# Reshaping a nanobody against a molybdenum transporter subunit

The surface this nanobody covers is a patch of loops and helices where two phenylalanines, a histidine and a tyrosine lie among arginines and other polar side chains. It belongs to the molybdenum ABC transporter ATP-binding protein from Blastopirellula. All structures and binding outcomes here come from computation, not measurement.

Target sequence: MVLSLNCTFQYSQGFSLHATLESDAHVTALCGASGSGKTTVLMLIAGLLQPQSGVIRCGDATWVNIEQKLFVLPEMRRVGVMFQEPRLFPHFNVQQNLDYGFSRRRGDPAQRAKAIETLEIGDLLTRRIGSLSGGQKQRVALARALVSSPELLLLDEPLTSVESALQERIADYIKRVAKEFATPIVLVSHSAELVEQMAERTFWLRDGTISVSL

Starting nanobody: EVQLVESGGGLVRAGGSLRLSCAASLRPRLMGAYVMGWFRQDPGKEREFVAAILWDVGITSYPDSVKGRFTISKDNARNAVYLQMNNLKPEDTAVYYCAVLNDVLSALVLEYYWGQGTQVTVSS

Folding the sequences together gives this model.
Amino acid sequence: MVLSLNCTFQYSQGFSLHATLESDAHVTALCGASGSGKTTVLMLIAGLLQPQSGVIRCGDATWVNIEQKLFVLPEMRRVGVMFQEPRLFPHFNVQQNLDYGFSRRRGDPAQRAKAIETLEIGDLLTRRIGSLSGGQKQRVALARALVSSPELLLLDEPLTSVESALQERIADYIKRVAKEFATPIVLVSHSAELVEQMAERTFWLRDGTISVSL
Amino acid sequence: EVQLVESGGGLVRAGGSLRLSCAASLRPRLMGAYVMGWFRQDPGKEREFVAAILWDVGITSYPDSVKGRFTISKDNARNAVYLQMNNLKPEDTAVYYCAVLNDVLSALVLEYYWGQGTQVTVSS
């Protein structure tokens, strides 16, 4: 599967981004300083932002072609997203949160079971979200992204909101996911350790422009 | 701008029923909404969760205090949710608020947007 971006995006009266990136790697990292536009690139891939011009492709699918007036809605892209802050529905239990992604996409039961096992959340399924520790919330959020059987997994700063004492443990779970699932991953992170241990391809975002890693 | 308009509140005797309605000014999906629901509040207390529905898939959730008595449902054509409240008790007396859990700035913050509220009074 090849992820390809060649597009431009500009916020009203501000930041401008020229996203040119092509990767066939299982784990692709996007690095850069805070405020460089890393999250904007993820949102363009997920369909949460529409570029002003250009093309976004994933494998054989064209998700965006502005010249041809093509914009595939986020729900049709089959992407899983883990945001920096977990996006769990607070008045639903863990199982209900997982079932949202699974039922909506008619996901693969084997992949759902694998996500629960890999992330070690089986004993959490009946727990309310508010009773979970920060580390447990991160594992549940990652599982929810996986149970929809996504074609691409997007991780937005998965360690940044995690206490330092827990960051290594969460990183280990992310590495397990990369190892156990065939789903390609785009990782936004400033953790040099996580990128060094996981990324097969690294890109750098600076001044609204993406360049290749060394 | 999301606007939520509640209706259907009123005075009812214990054991009776009411049906609350909440219409959203935009389709919940277009608002970035994942959840619509109902909360209630007594004066001087925090809002209490009453019912919620995951919009696209129809999965519902209730606290034990109302489970079996209250039912939330949705109407896609009207961009509305309903709360059917049966076997009402005096302790169900409160202002009931419709709520949308919305992603305010696409993946930045999950935040509730609230309606104006509708009074439900259950007399003994």

Numbering runs sequentially along each chain, without an antibody scheme. Target residues are labelled as such, and all others are the binder's. Each trial modifies the running best, initially the starting nanobody.

## Trial 1: p.Thr60Tyr + p.Leu108Asp + p.Tyr112Pro

Thr60, in the CDR2 loop, makes a backbone hydrogen bond to target Gln96. In CDR3, Leu108 makes one to target Arg87, and Tyr112 hydrogen-bonds to target His91.

Think of this trio as a large downgrade to predicted binding. No reliable pose emerges. Proline cannot supply tyrosine's hydroxyl, but any of the replacements could be responsible.

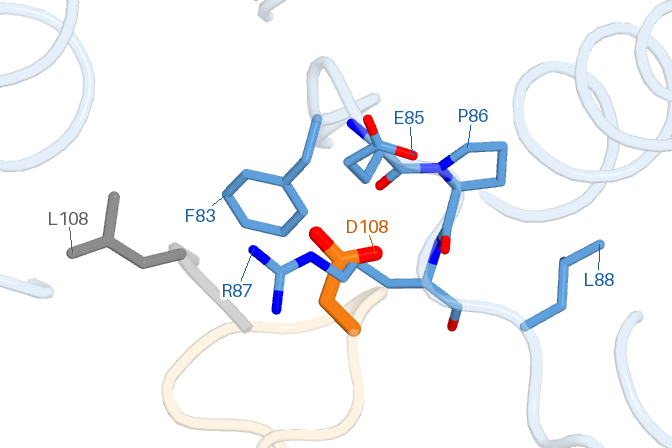
The p.Leu108Asp replacement overlaid on the earlier pose near target Glu85 and Arg87, with the old side chain gray, the new one orange and target residues blue. Throughout, dashed lines are the polar contacts of just the one model drawn; the discussion ignores those that don't recur across predictions.

## Trial 2: p.Leu54Glu + p.Val109Gln

Leu54 in CDR2 nestles against target Phe89, Phe92 and Tyr100, while Val109 in CDR3 grazes target Arg87.

The predicted interface is far worse than that of the running best, and the binder's placement becomes uncertain. Leucine probably fits those aromatic rings in a way that charged glutamate cannot.

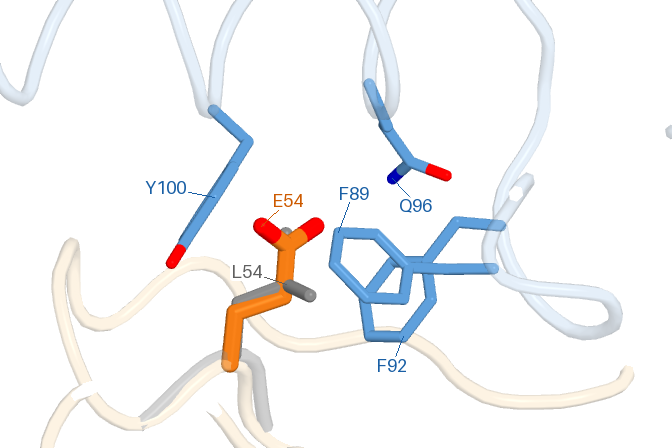
The p.Leu54Glu replacement overlaid on the earlier pose, among target Phe89, Phe92 and Tyr100.

## Trial 3: p.Arg29His + p.Ser61Asp

Arg29 in CDR1 forms a salt bridge with target Glu75, close to the like-charged target Arg104. Ser61 in CDR2 hydrogen-bonds to the backbone of target His91 and rests against target Phe92.

With this pair, predicted affinity falls sharply, leaving no dependable pose. Aspartate normally cannot donate a side-chain hydrogen bond as serine does, which may contribute.

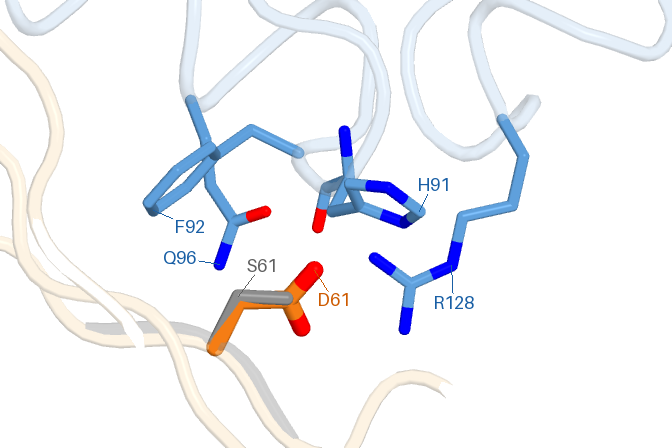
The p.Ser61Asp replacement overlaid on the earlier pose, beside target His91 and Phe92.

## Trial 4: p.Tyr34Trp + p.Asp103Ser

Tyr34 in CDR1 leans on target Phe89, and Asp103 in CDR3 forms a salt bridge with target Arg87.

Think of these as roughly neutral for predicted binding, so neither is kept. Neither new residue holds a steady target contact, suggesting that both original interactions are dispensable.

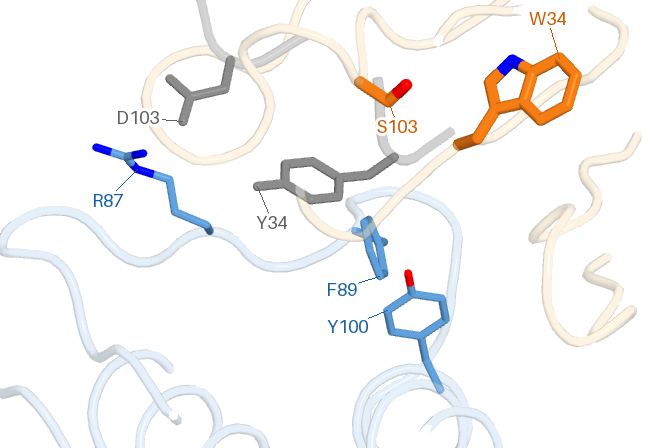
The p.Tyr34Trp + p.Asp103Ser pair with target Arg87, Phe89 and Tyr100.

## Trial 5: p.Tyr34Phe + p.Ile53Phe + p.Ile59Tyr

Tyr34 contacts target Phe89. In CDR2, Ile53 brushes target Phe92, and Ile59 lies across target Phe92, Gln96 and Asp99.

The modelled interface is about equal to that of the running best, which stays. Tyr59 keeps the packing and adds a hydrogen bond to target Asp99, while both new phenylalanines make only glancing contact. Losses elsewhere, including Thr60's backbone bond, may offset the gains.

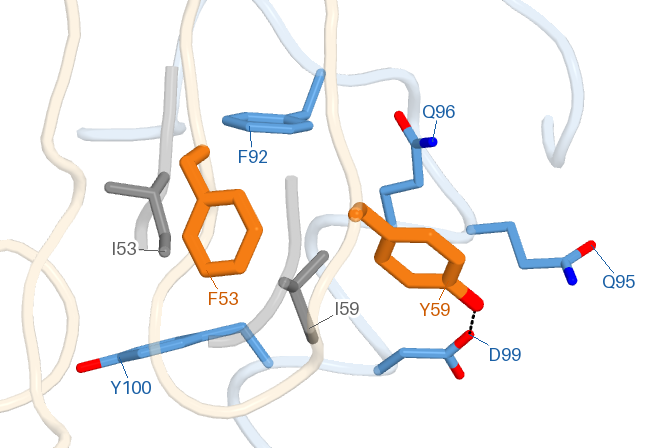
The p.Ile53Phe + p.Ile59Tyr pair with target Phe92, Gln96 and Asp99.

## Trial 6: p.Val57Ile + p.Thr60Val + p.Leu108Phe

Val57 in CDR2 sits against target Tyr100 and Arg104. Thr60 and Leu108 make backbone bonds to target Gln96 and Arg87, respectively.

With these replacements, predicted affinity stays about where it was, and none is adopted. Phe108 keeps its bond and reaches target Met43, but Ile57 loses target Arg104 and Val60 loses its bond, plausibly an even trade.

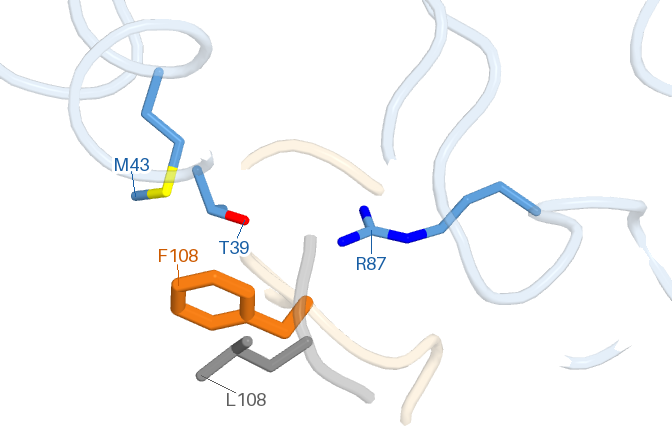
The p.Leu108Phe replacement near target Met43 and Arg87.

## Trial 7: p.Leu54Phe + p.Ser61Arg + p.Leu101Glu

Leu54 occupies the target's aromatic cluster, Ser61 bonds to target His91, and Leu101 in CDR3 skims target Phe89 and Pro90.

Think of this set as a severe downgrade to computed binding. There is no trustworthy pose to inspect, but bulkier residues at 54 and 61 may crowd closely fitted sites.

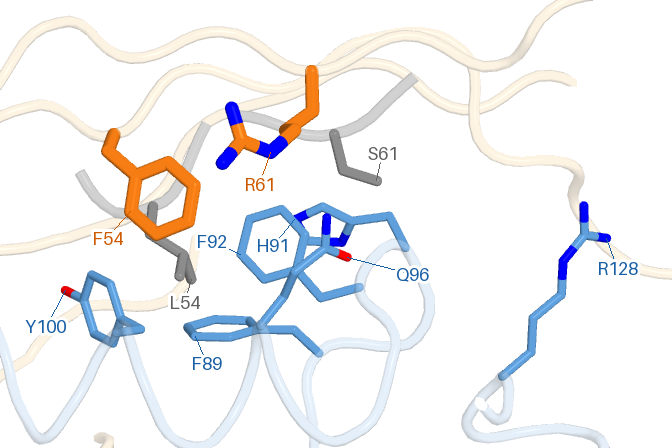
The p.Leu54Phe + p.Ser61Arg pair with target Phe89, His91, Phe92 and Tyr100.

## Trial 8: p.Ser61Thr + p.Ser106Ile + p.Tyr112Leu

Ser61 and Tyr112 both hydrogen-bond to target His91, while Ser106 in CDR3 has no stable target partner.

The predicted interface is much poorer than that of the running best, with no well-defined pose. Leucine lacks tyrosine's hydroxyl and threonine adds a methyl group, so both bonds may suffer at once.

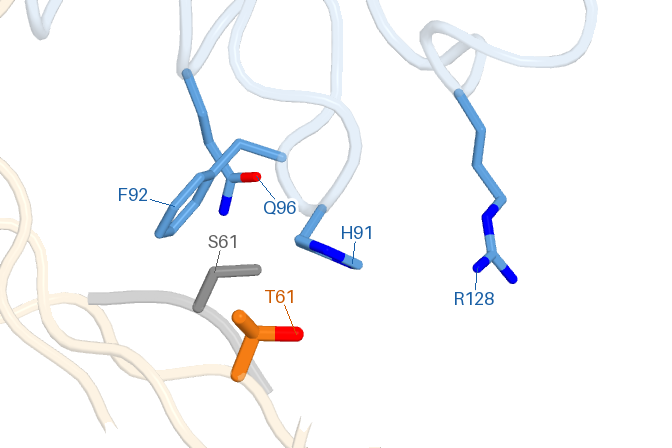
The p.Ser61Thr replacement beside target His91 and Phe92.

## Trial 9: p.Val57Ile + p.Leu110Glu

Val57 touches target Tyr100 and Arg104, and Leu110 in CDR3 lies along target Arg87.

With this pair, expected affinity falls. Glu110 forms a salt bridge with target Arg87, but Ile57 moves to target Ser103, and neighbouring CDR2 contacts with target Gln96 and Asp99 disappear. Since Ile57 also appears in neutral trial 6, suspicion leans toward glutamate: position 110 may prefer nonpolar packing.

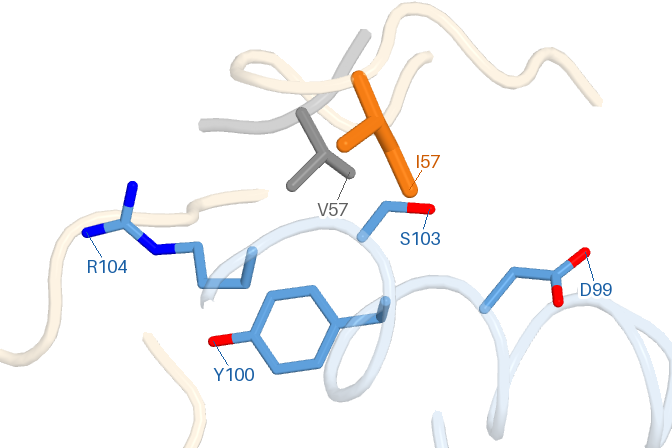
The p.Val57Ile replacement with target Tyr100, Ser103 and Arg104.

## Trial 10: p.Asp56Ile + p.Val57Met + p.Val109Ala

Asp56 in CDR2 forms a salt bridge with target Arg104, Val57 meets target Tyr100 and Arg104, and Val109 grazes target Arg87.

Think of these as a downgrade to predicted binding. The pose shifts: Ile56 has no lasting contact, Met57 only brushes target Asp99, and Leu54 leaves target Phe89. The original residues at 56 and 57 may help seat CDR2.

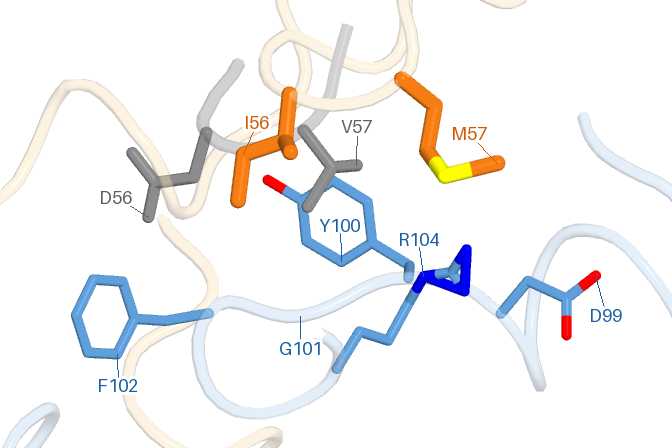
The p.Asp56Ile + p.Val57Met pair with target Asp99, Tyr100 and Arg104.

## Trial 11: p.Val35Ile + p.Leu54Trp + p.Ser106Trp

Val35 in CDR1 and Leu54 both press against target Phe89 and Phe92, with Leu54 also reaching target Tyr100. Ser106 has no regular contact.

The computed interface is far worse than that of the running best, and no convincing pose results. Every replacement adds bulk, so crowding at the aromatic cluster is a plausible cause.

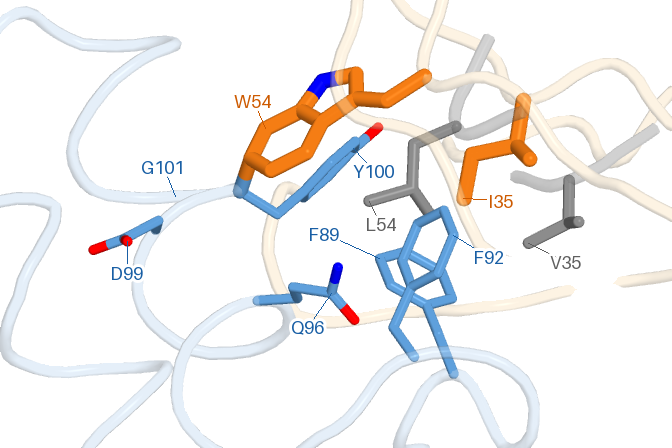
The p.Val35Ile + p.Leu54Trp pair with target Phe89, Phe92 and Tyr100.

## Trial 12: p.Trp55Leu + p.Leu110Met + p.Glu111Lys

Leu110 rests on target Arg87. Neither Trp55 in CDR2 nor Glu111 in CDR3 consistently touches the target.

With this trio, predicted affinity rises, and the variant becomes the running best. Met110 contacts target Phe89 as well as target Arg87, perhaps through its longer, flexible side chain. Leu55 and Lys111 make no steady contacts, though they could help indirectly.

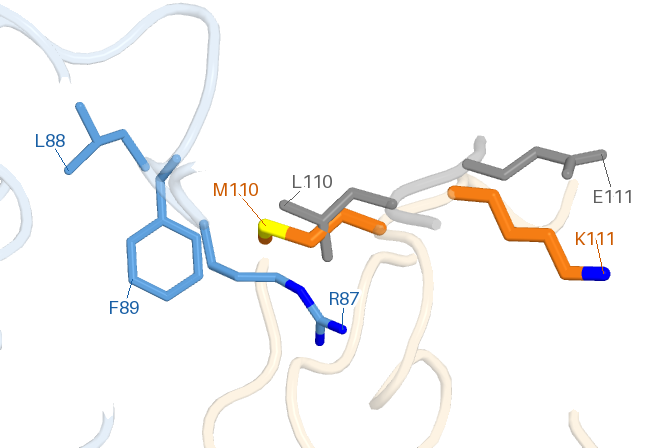
The p.Leu110Met + p.Glu111Lys pair with target Arg87 and Phe89.

## Trial 13: p.Ile53Val + p.Asp56Ser + p.Tyr112Glu

In the new running best, these positions make only light contact: Ile53 with target Phe92, Asp56 with target Tyr100 and Arg104, and Tyr112 with target Pro90 and His91.

Think of this set as a downgrade to modelled binding. Glu112 has no steady partner, Ser56 no longer reaches target Arg104, and Val35 loses target Phe92. Lightly touching residues may still support their neighbours' packing.

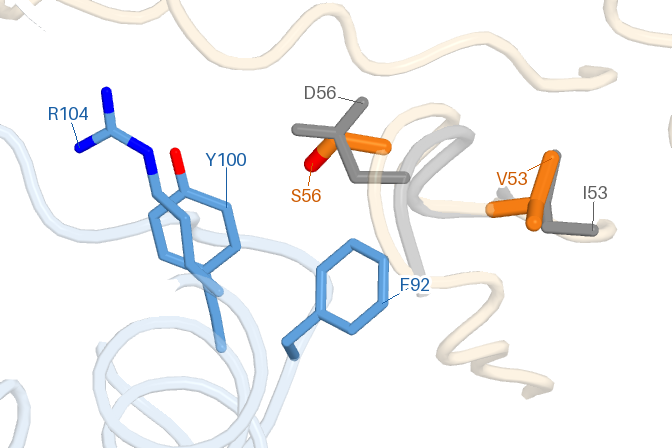
The p.Ile53Val + p.Asp56Ser pair with target Phe92, Tyr100 and Arg104.

## Trial 14: p.Arg29Lys + p.Leu108Phe + p.Val109Pro

Leu108 now lies against target Met43, while Arg29 and Val109 have no persistent target contacts.

The predicted interface is better than that of the running best, so all three carry forward. Phe108 makes a backbone bond to target Arg87, and Val104 gains packing against target Phe89. Lys29 and Pro109 remain without steady partners, but proline may stiffen CDR3 in a useful shape.

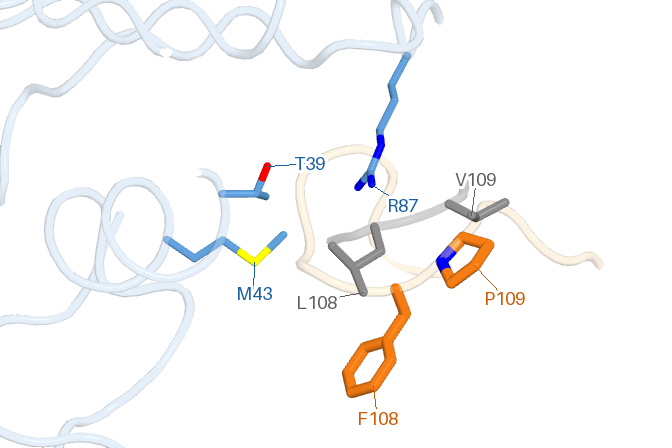
The p.Leu108Phe + p.Val109Pro pair near target Met43 and Arg87.

## Trial 15: p.Val35Ser + p.Phe108Leu

Val35 contacts target Phe89 and Phe92. Phe108, here returning to leucine, has its backbone bond to target Arg87.

With this pair, predicted affinity rises, and both are kept. Ser35 retains target Phe89, and Leu108 keeps the bond, which therefore needs no aromatic ring. Leu30 and Met31 now reach target Leu48, and Met31 also meets target Pro74. A smaller residue at 35 may let CDR1 settle closer.

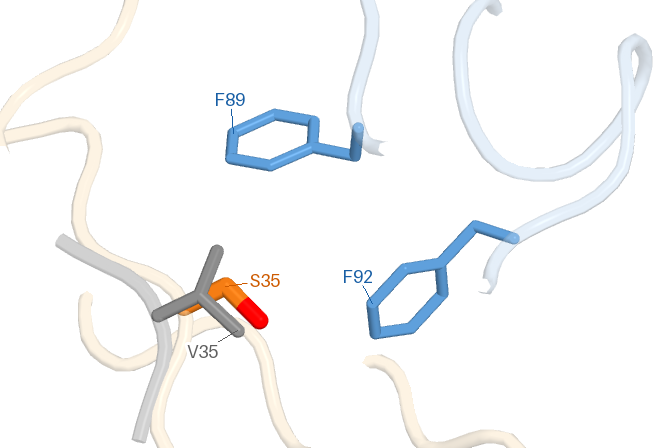
The p.Val35Ser replacement beside target Phe89 and Phe92.

## The resulting design

The overall best comes from trial 15 and is predicted to bind far better than the start. It carries p.Arg29Lys + p.Val35Ser + p.Trp55Leu + p.Val109Pro + p.Leu110Met + p.Glu111Lys.

Final sequence: EVQLVESGGGLVRAGGSLRLSCAASLRPKLMGAYSMGWFRQDPGKEREFVAAILLDVGITSYPDSVKGRFTISKDNARNAVYLQMNNLKPEDTAVYYCAVLNDVLSALPMKYYWGQGTQVTVSS

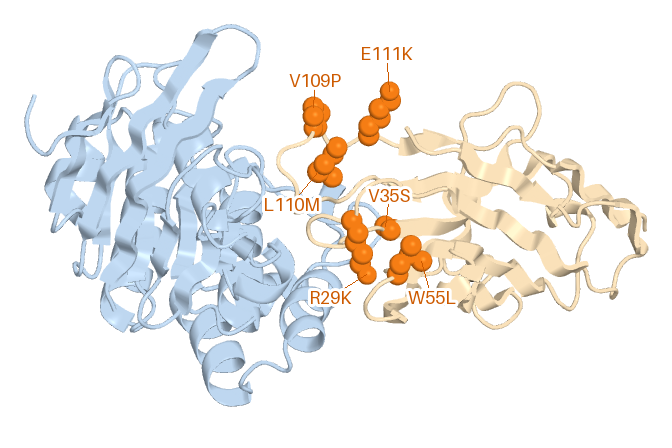
The whole final complex, with the target pale blue, the binder pale orange and side chains that differ from the start as orange spheres.

## What this target wants from a binder

Replacements always come in groups here, so preferences at single positions are inferences. The predictions favor medium-sized aliphatic side chains over target Phe89, Phe92 and Tyr100, supplied by Leu54, Val57 and Ile59, with acidic Asp56 facing target Arg104. Around target His91, they favor hydrogen bonds from small Ser61 and from Tyr112, backed by the framework rings of Phe39 and Phe49.

At target Arg87, the favored arrangement combines backbone bonds from binder positions 106 to 108 with nonpolar Met110, possibly helped by Pro109. In CDR1, it pairs a small residue at 35 with hydrophobic Leu30 and Met31 against target Leu48.

The predictions argue against added bulk or charge at 54 and 61, and against giving up Asp56 or Tyr112: every variant altering one of these fares worse. They also caution against trading nonpolar packing at 110 for glutamate, even when a salt bridge forms.